Q: What surface of the target does this antibody Fv cover? The target is a YCII-related domain-containing protein from Alphaproteobacteria.

Target: MALLVSVTRVSHIPVGPELEEFHAAHKELFGDAAGKLIFLRDPNDANQAAVVGEVHDLEKMRAISRTPEGDAMMRKFGFVEQLSYFLEDD

Starting Fv: VH: EVQLVQSGAEVKKPGESLKISCKGSGYTLEFVLIGWVRQMPGKGLEWMGMINLESSVTRYSPSFQGQVTISADKSITTAYLQWSSLKASDTAMYYCARIRLIDSEDNKEPWGQGTLVTVSS VL: DIVMTQTPLSSPVTLGQPASISCRSSQSLVMFDGTNELSWLQQRPGQPPRLLIYKASDRASGVPDRFSGSGAGTDFTLKISRVEAEDVGVYYCMQAAHWPYTFGGGTKVEIK

In silico complex, binder last:
Amino acid sequence: MALLVSVTRVSHIPVGPELEEFHAAHKELFGDAAGKLIFLRDPNDANQAAVVGEVHDLEKMRAISRTPEGDAMMRKFGFVEQLSYFLEDD
Amino acid sequence: EVQLVQSGAEVKKPGESLKISCKGSGYTLEFVLIGWVRQMPGKGLEWMGMINLESSVTRYSPSFQGQVTISADKSITTAYLQWSSLKASDTAMYYCARIRLIDSEDNKEPWGQGTLVTVSS
Amino acid sequence: DIVMTQTPLSSPVTLGQPASISCRSSQSLVMFDGTNELSWLQQRPGQPPRLLIYKASDRASGVPDRFSGSGAGTDFTLKISRVEAEDVGVYYCMQAAHWPYTFGGGTKVEIK
């Protein structure tokens, strides 16, 4: 179990009802592999965000993100391009 | 050993329908993706779409969205590529390939042998 | 879509000499676990593509050690240390980081 921080280019950041929809979809799709995500906006760049959450199974999380379902979900909720990752050390 | 075996070559006329198959063997269905790749005569490779065999959920490349249908019958580990109305420009070699998502045991990313589709009047 | 630019288009090589093929992507292919989702495929004349290298540098099972892959991020290289007659064919790089997956334009390797 480790903390992951992901910096990404986004088309938008989900808010309000869309954010609730994102959390439901993410939980259904990733289940036990990942924890709930927190979005941090870049106040100087509306198309950049940081996403923070716990990773419980890194290999499974990576696999799910590359399925048709996972890719479609990430694109729907604004993912454009991965810039960097930070994973907590033991 | 994981293998993909495709249906045989097809000669068709414009406007006809076609469904070709890709049968896999030797693997479980969890995290198994099958994709379809087109190679037009003398050209390179292009991904058309993919399907998760377990869930039957698909994704298409933008230029193929609405042009073909990808489906699966997981009971026989088979993926399909289907046209409702062929065009001469559909003349090409079509490959299926497995996309591995988990660092596997003994699984590679195998390719089928190809299905040549010729569409001419 | 991620654009894959592959050079050279043709690589005529004297038997036993090295060959080097470059592949450049329009965005990073690094996944959140640090792996690069870049593959190299070989297509011999009249045959389906065959996986040579995955994750930028890992050789697929049964691939001779004269094939090696390197690079990260957006720049990748396939090297053949000593070209043999059986290596004639077209080589493709392919990204599988983000759908739609895309190929480079291909490099024809031939014996001169």

A: It covers a largely helical patch rich in charged residues, plus part of a nearby strand. All structures and binding effects here are computed, not measured. HC and LC mark heavy- and light-chain residues, numbered sequentially along each chain; unmarked residues are the target's.

Q: LC T35 in CDR-L1 hydrogen-bonds to target R62. What does LC T35Q do?

A: The mutant ranks level with the start, which remains the current lead. Glutamine only grazes R62, so that hydrogen bond seems dispensable.

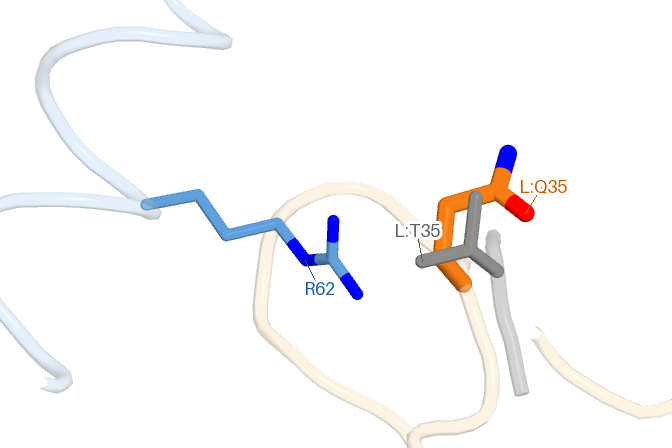
LC T35Q beside R62, with the old side chain gray, the new one orange and the target blue. Only one of the repeated predictions is pictured each time, with dashes for its possible hydrogen bonds; the text goes by what most predictions agree on, which may be fewer bonds.

Q: HC I102 in CDR-H3 rests against E59 and A63. How does HC I102V fare?

A: Its rank is essentially unchanged. The shorter valine keeps E59 and releases A63, suggesting that the extra methyl group adds little.

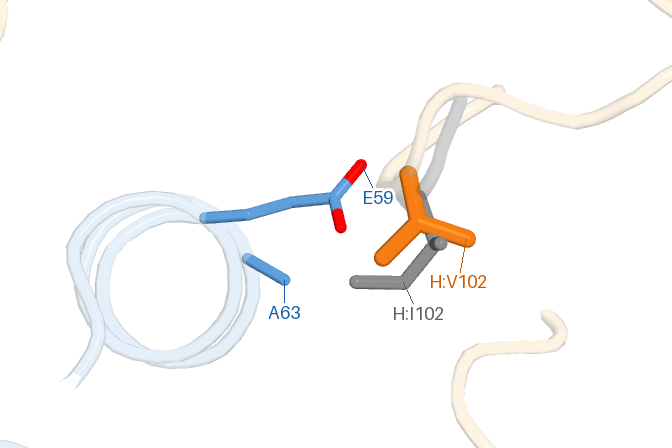
HC I102V with target E59 and A63.

Q: LC W99 in CDR-L3 hydrogen-bonds through its backbone to R75. What about LC W99D?

A: It ties with the lead. Aspartate sits near the similarly charged D71, which loses its salt bridge to HC R59. New backbone bonds from CDR-L1 to E81 and Q82 may compensate.

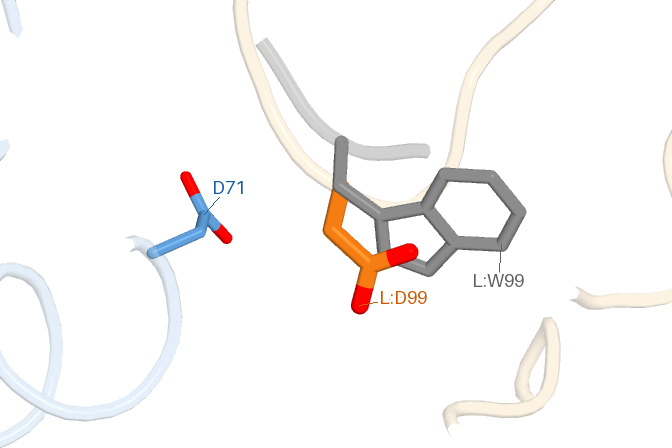
LC W99D with target D71.

Q: And HC N52D in CDR-H2, where asparagine touches P68 and hydrogen-bonds to E69?

A: The ranking hardly moves. Aspartate keeps the P68 contact but brings a like charge to E69. Added light-chain contacts with V80 and E81 possibly offset that.

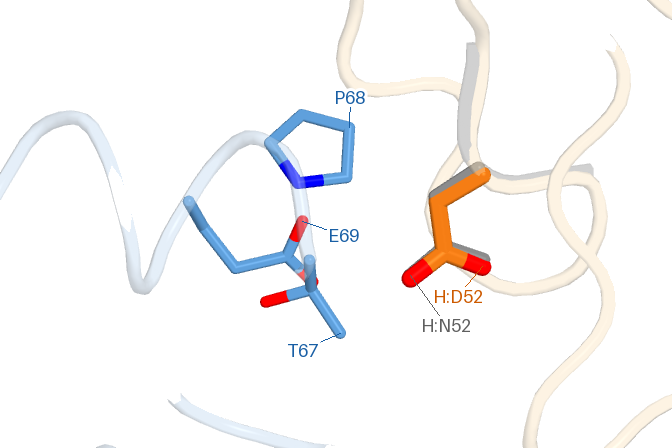
HC N52D with target T67, P68 and E69.

Q: HC L101 in CDR-H3 lies against A63, R66 and T67. What happens with HC L101E?

A: This mutant ranks lower. Glutamate forms a salt bridge with R66 but leaves T67, and neighbouring packing loosens. The charge pair probably fails to repay the cost of taking a carboxylate out of water.

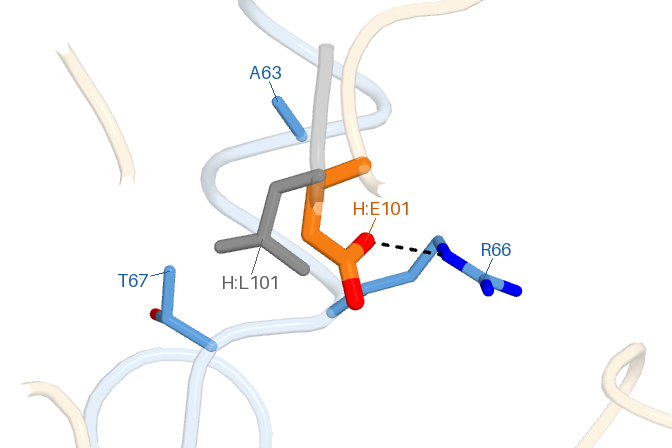
HC L101E with target A63, R66 and T67.

Q: LC V30 in CDR-L1 skims Q82 and Y85. How does LC V30L compare?

A: It is superior by the score and becomes the current lead. Leucine settles against Q82, S84 and Y85, while LC Q27 and LC S28 gain hydrogen bonds to V80 and E81. Its longer reach appears to seat the loop along the strand.

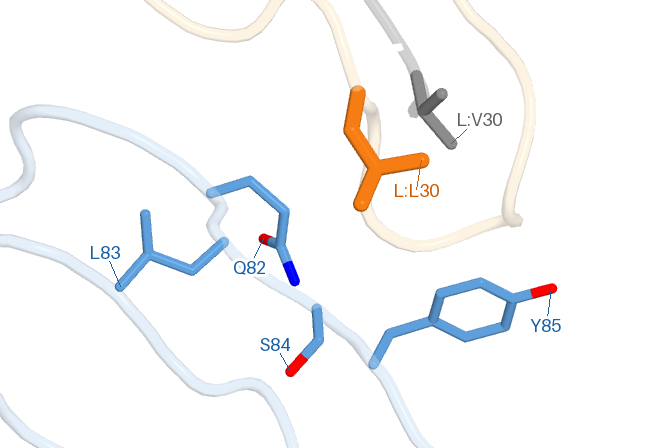
LC V30L with target Q82, L83, S84 and Y85.

Q: LC E37 in CDR-L1 packs against R62 and R66 and forms salt bridges with both. What does LC E37D give?

A: A lower rank than the lead. Both bridges survive, but the packing goes. Charge alone seems insufficient, with glutamate's extra methylene helping it fit against the arginines.

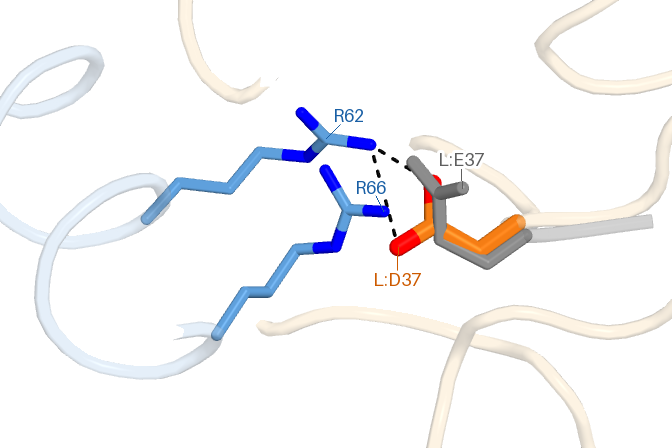
LC E37D with target R62 and R66.

Q: HC L33 in CDR-H1 contacts P68. What about HC L33V?

A: That ranks higher, so the swap joins LC V30L in the lead. Valine contacts P68 too, and the contact changes elsewhere offer no clear explanation.

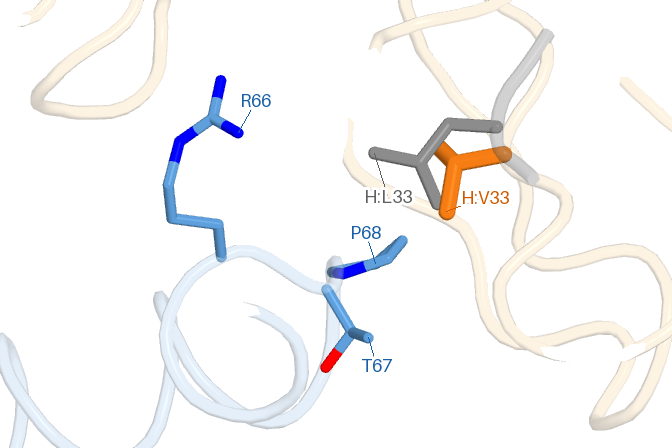
HC L33V with target R66, T67 and P68.

Q: In this lead, LC H98 in CDR-L3 leans on R75 and hydrogen-bonds to it. How does LC H98Q do?

A: The mutant is superior by the score, and the swap is carried forward. Glutamine still lies against R75 but bonds to the backbone of V80. Its flexible amide may find a steadier partner there than in a mobile arginine side chain.

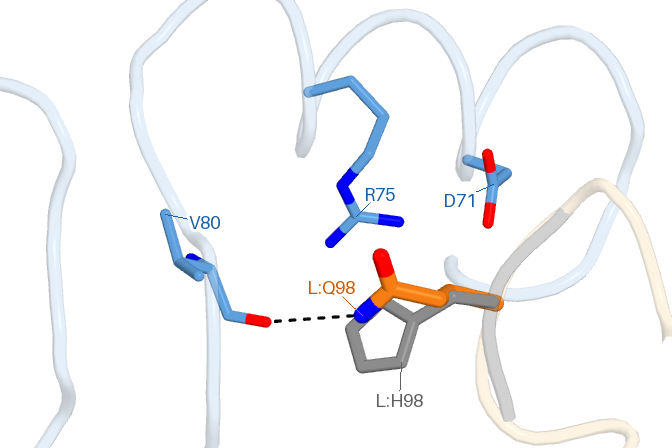
LC H98Q with target D71, R75 and V80.

Q: LC L30 now covers Q82, S84 and Y85. What follows from LC L30Q?

A: The design ranks lower. Glutamine retains only Y85 of those partners. Taken with valine, this suggests that the position needs both reach and nonpolar bulk.

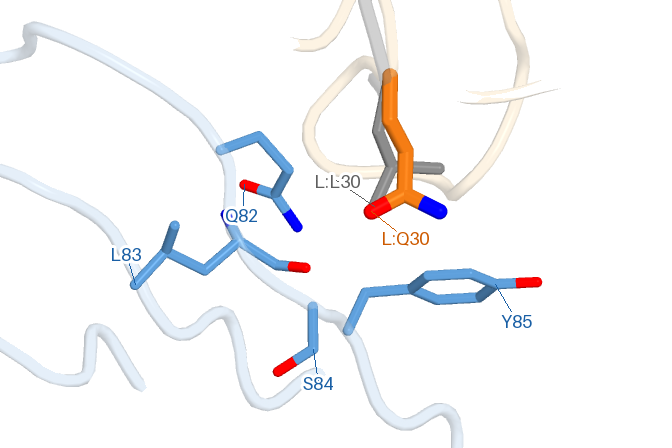
LC L30Q with target Q82, L83, S84 and Y85.

Q: Next door, LC M31 touches R66. And LC M31L?

A: It is comparable by the score, so the lead stands. Leucine rests on R62 instead, and either arginine apparently offers an adequate packing surface.

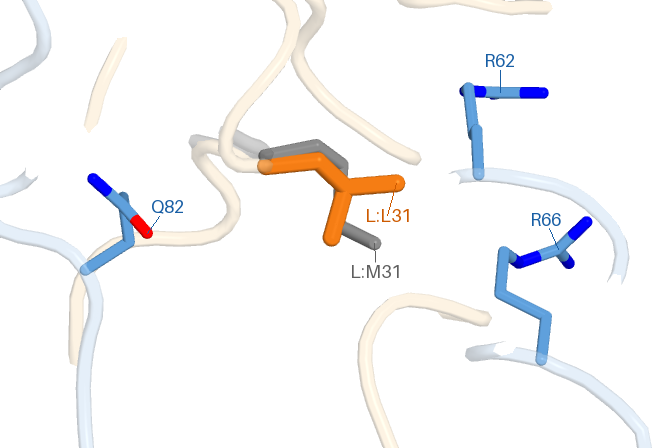
LC M31L with target R62, R66 and Q82.

Q: HC F31 in CDR-H1 spans K60, A63 and I64 on the helix. What does HC F31Y change?

A: Little, in rank. Tyrosine keeps only A63, which hints that the K60 and I64 contacts contribute modestly at most.

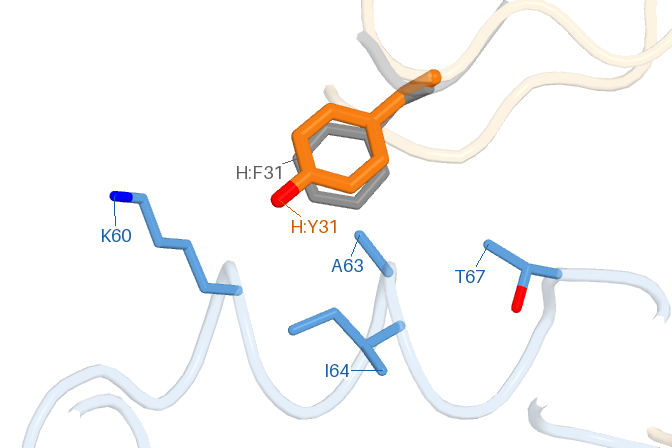
HC F31Y with target K60, A63, I64 and T67.

Q: LC D33 in CDR-L1 touches L58 and R62, forming a salt bridge with the latter. How does LC D33Y fare?

A: It is inferior by the score. Tyrosine spreads over L4, L58, M61 and R62, but the bridge disappears and LC F32 loses L4, L58 and M61. The new ring seems to give up a charge pair merely to displace its neighbour.

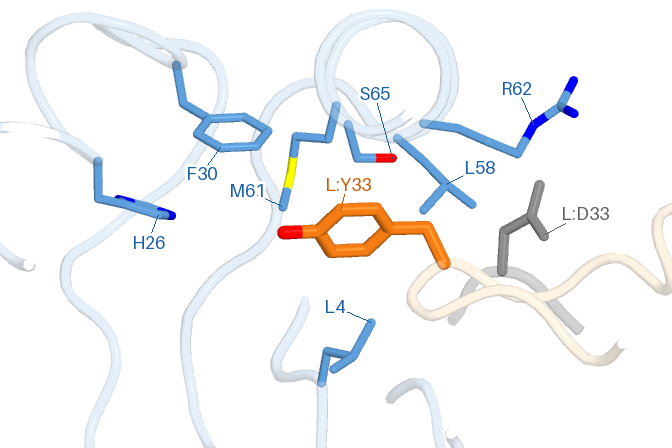
LC D33Y with target residues including L4, L58, M61 and R62.

Q: LC G34, in the same loop, just brushes Y85. What about LC G34R?

A: This one ranks far lower. Arginine makes a salt bridge with D89, but LC Q27 loses its bond to V80 and LC S28 lets go of E81. Glycine may allow a loop shape that a large side chain disturbs.

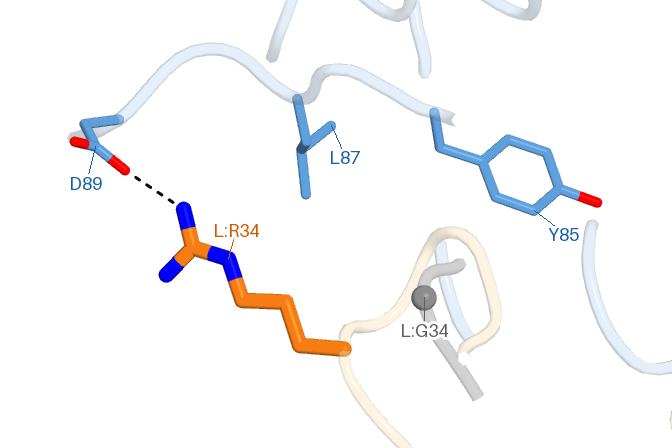
LC G34R with target Y85, L87 and D89.

Q: Back at LC D33, with its L58 contact and R62 salt bridge, what does LC D33T do?

A: By the score it is far inferior. Threonine touches both residues but cannot form the bridge, and LC F32 and LC E37 lose some packing. Since both neutral replacements rank lower, the charge probably matters; tyrosine's wider contacts may soften its loss.

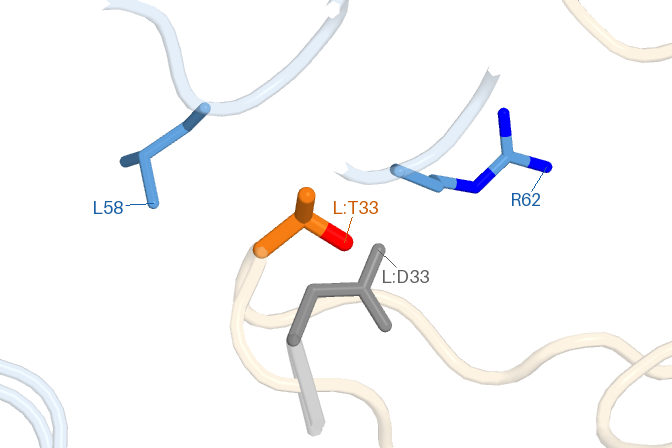
LC D33T with target L58 and R62.

Q: LC Y101 in CDR-L3 scarcely reaches R66. And LC Y101W?

A: It ranks alongside the lead. Tryptophan makes equally faint contact, so the larger ring apparently adds nothing, and HC R100 loses a backbone bond to R66 without evident cost.

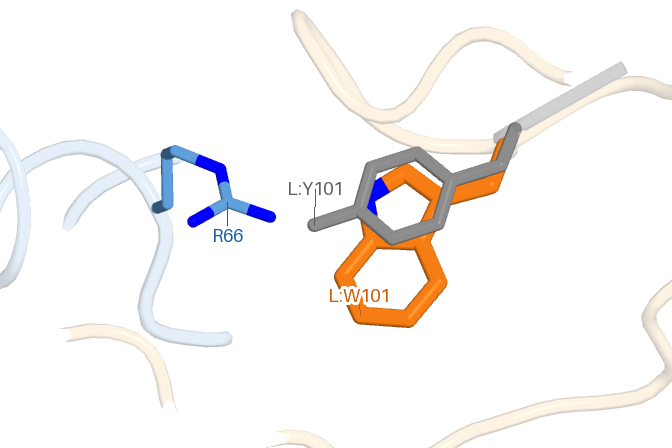
LC Y101W with target R66.

Q: In the current lead, the backbone of LC W99 bonds to D71. What happens with LC W99K?

A: The mutant ranks much lower. Lysine lies against D71 and bonds to the R66 backbone, while LC A96 loses its bond to R66 and packing at P68 and R62 thins. Aspartate was tolerated, though in the starting design, so the cause may be disruption by lysine more than loss of the ring.

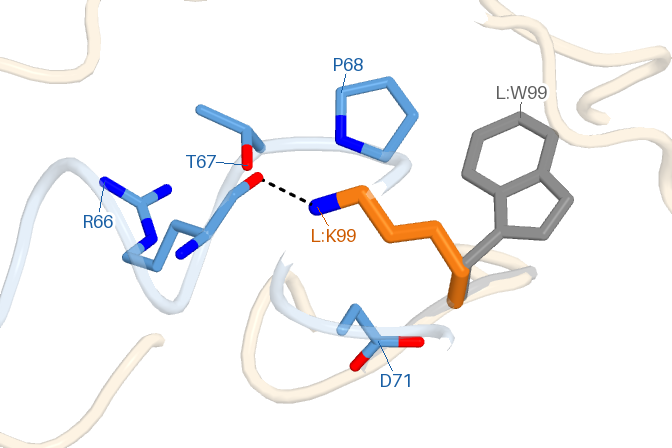
LC W99K with target R66, T67, P68 and D71.

Q: Which design is best overall?

A: LC V30L + HC L33V + LC H98Q, which ranks far higher than the start and has a confidently predicted interface.

Its sequence: VH: EVQLVQSGAEVKKPGESLKISCKGSGYTLEFVVIGWVRQMPGKGLEWMGMINLESSVTRYSPSFQGQVTISADKSITTAYLQWSSLKASDTAMYYCARIRLIDSEDNKEPWGQGTLVTVSS VL: DIVMTQTPLSSPVTLGQPASISCRSSQSLLMFDGTNELSWLQQRPGQPPRLLIYKASDRASGVPDRFSGSGAGTDFTLKISRVEAEDVGVYYCMQAAQWPYTFGGGTKVEIK

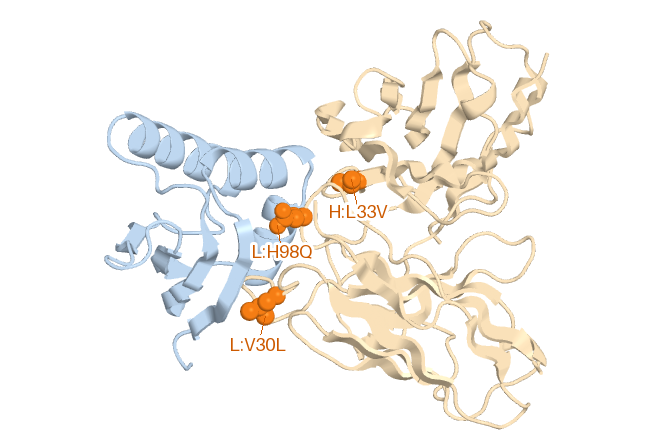
The final complex, with the target pale blue, the binder pale orange and side chains that differ from the start as orange spheres.

Q: What does this target want from a binder?

A: The predictions favor acidic side chains facing R62 and R66: aspartate at LC 33 and the longer glutamate at LC 37. Around them they favor nonpolar packing, with leucine at HC 101 on the helix, valine at HC 33 against P68, and leucine at LC 30 on the strand. Glutamine suits LC 98, where it reaches the V80 backbone. LC F32 also packs broadly in the model, though no swap tests it directly.

Modest changes are tolerated at LC 31, 35 and 101 and at HC 31, 52 and 102. The predictions argue against neutralizing LC D33, shortening LC E37, or making LC 30 polar. They also disfavor glutamate at HC 101, lysine at LC 99 and arginine in place of LC G34. On this surface, a new salt bridge seems a poor trade for established packing and backbone hydrogen bonds.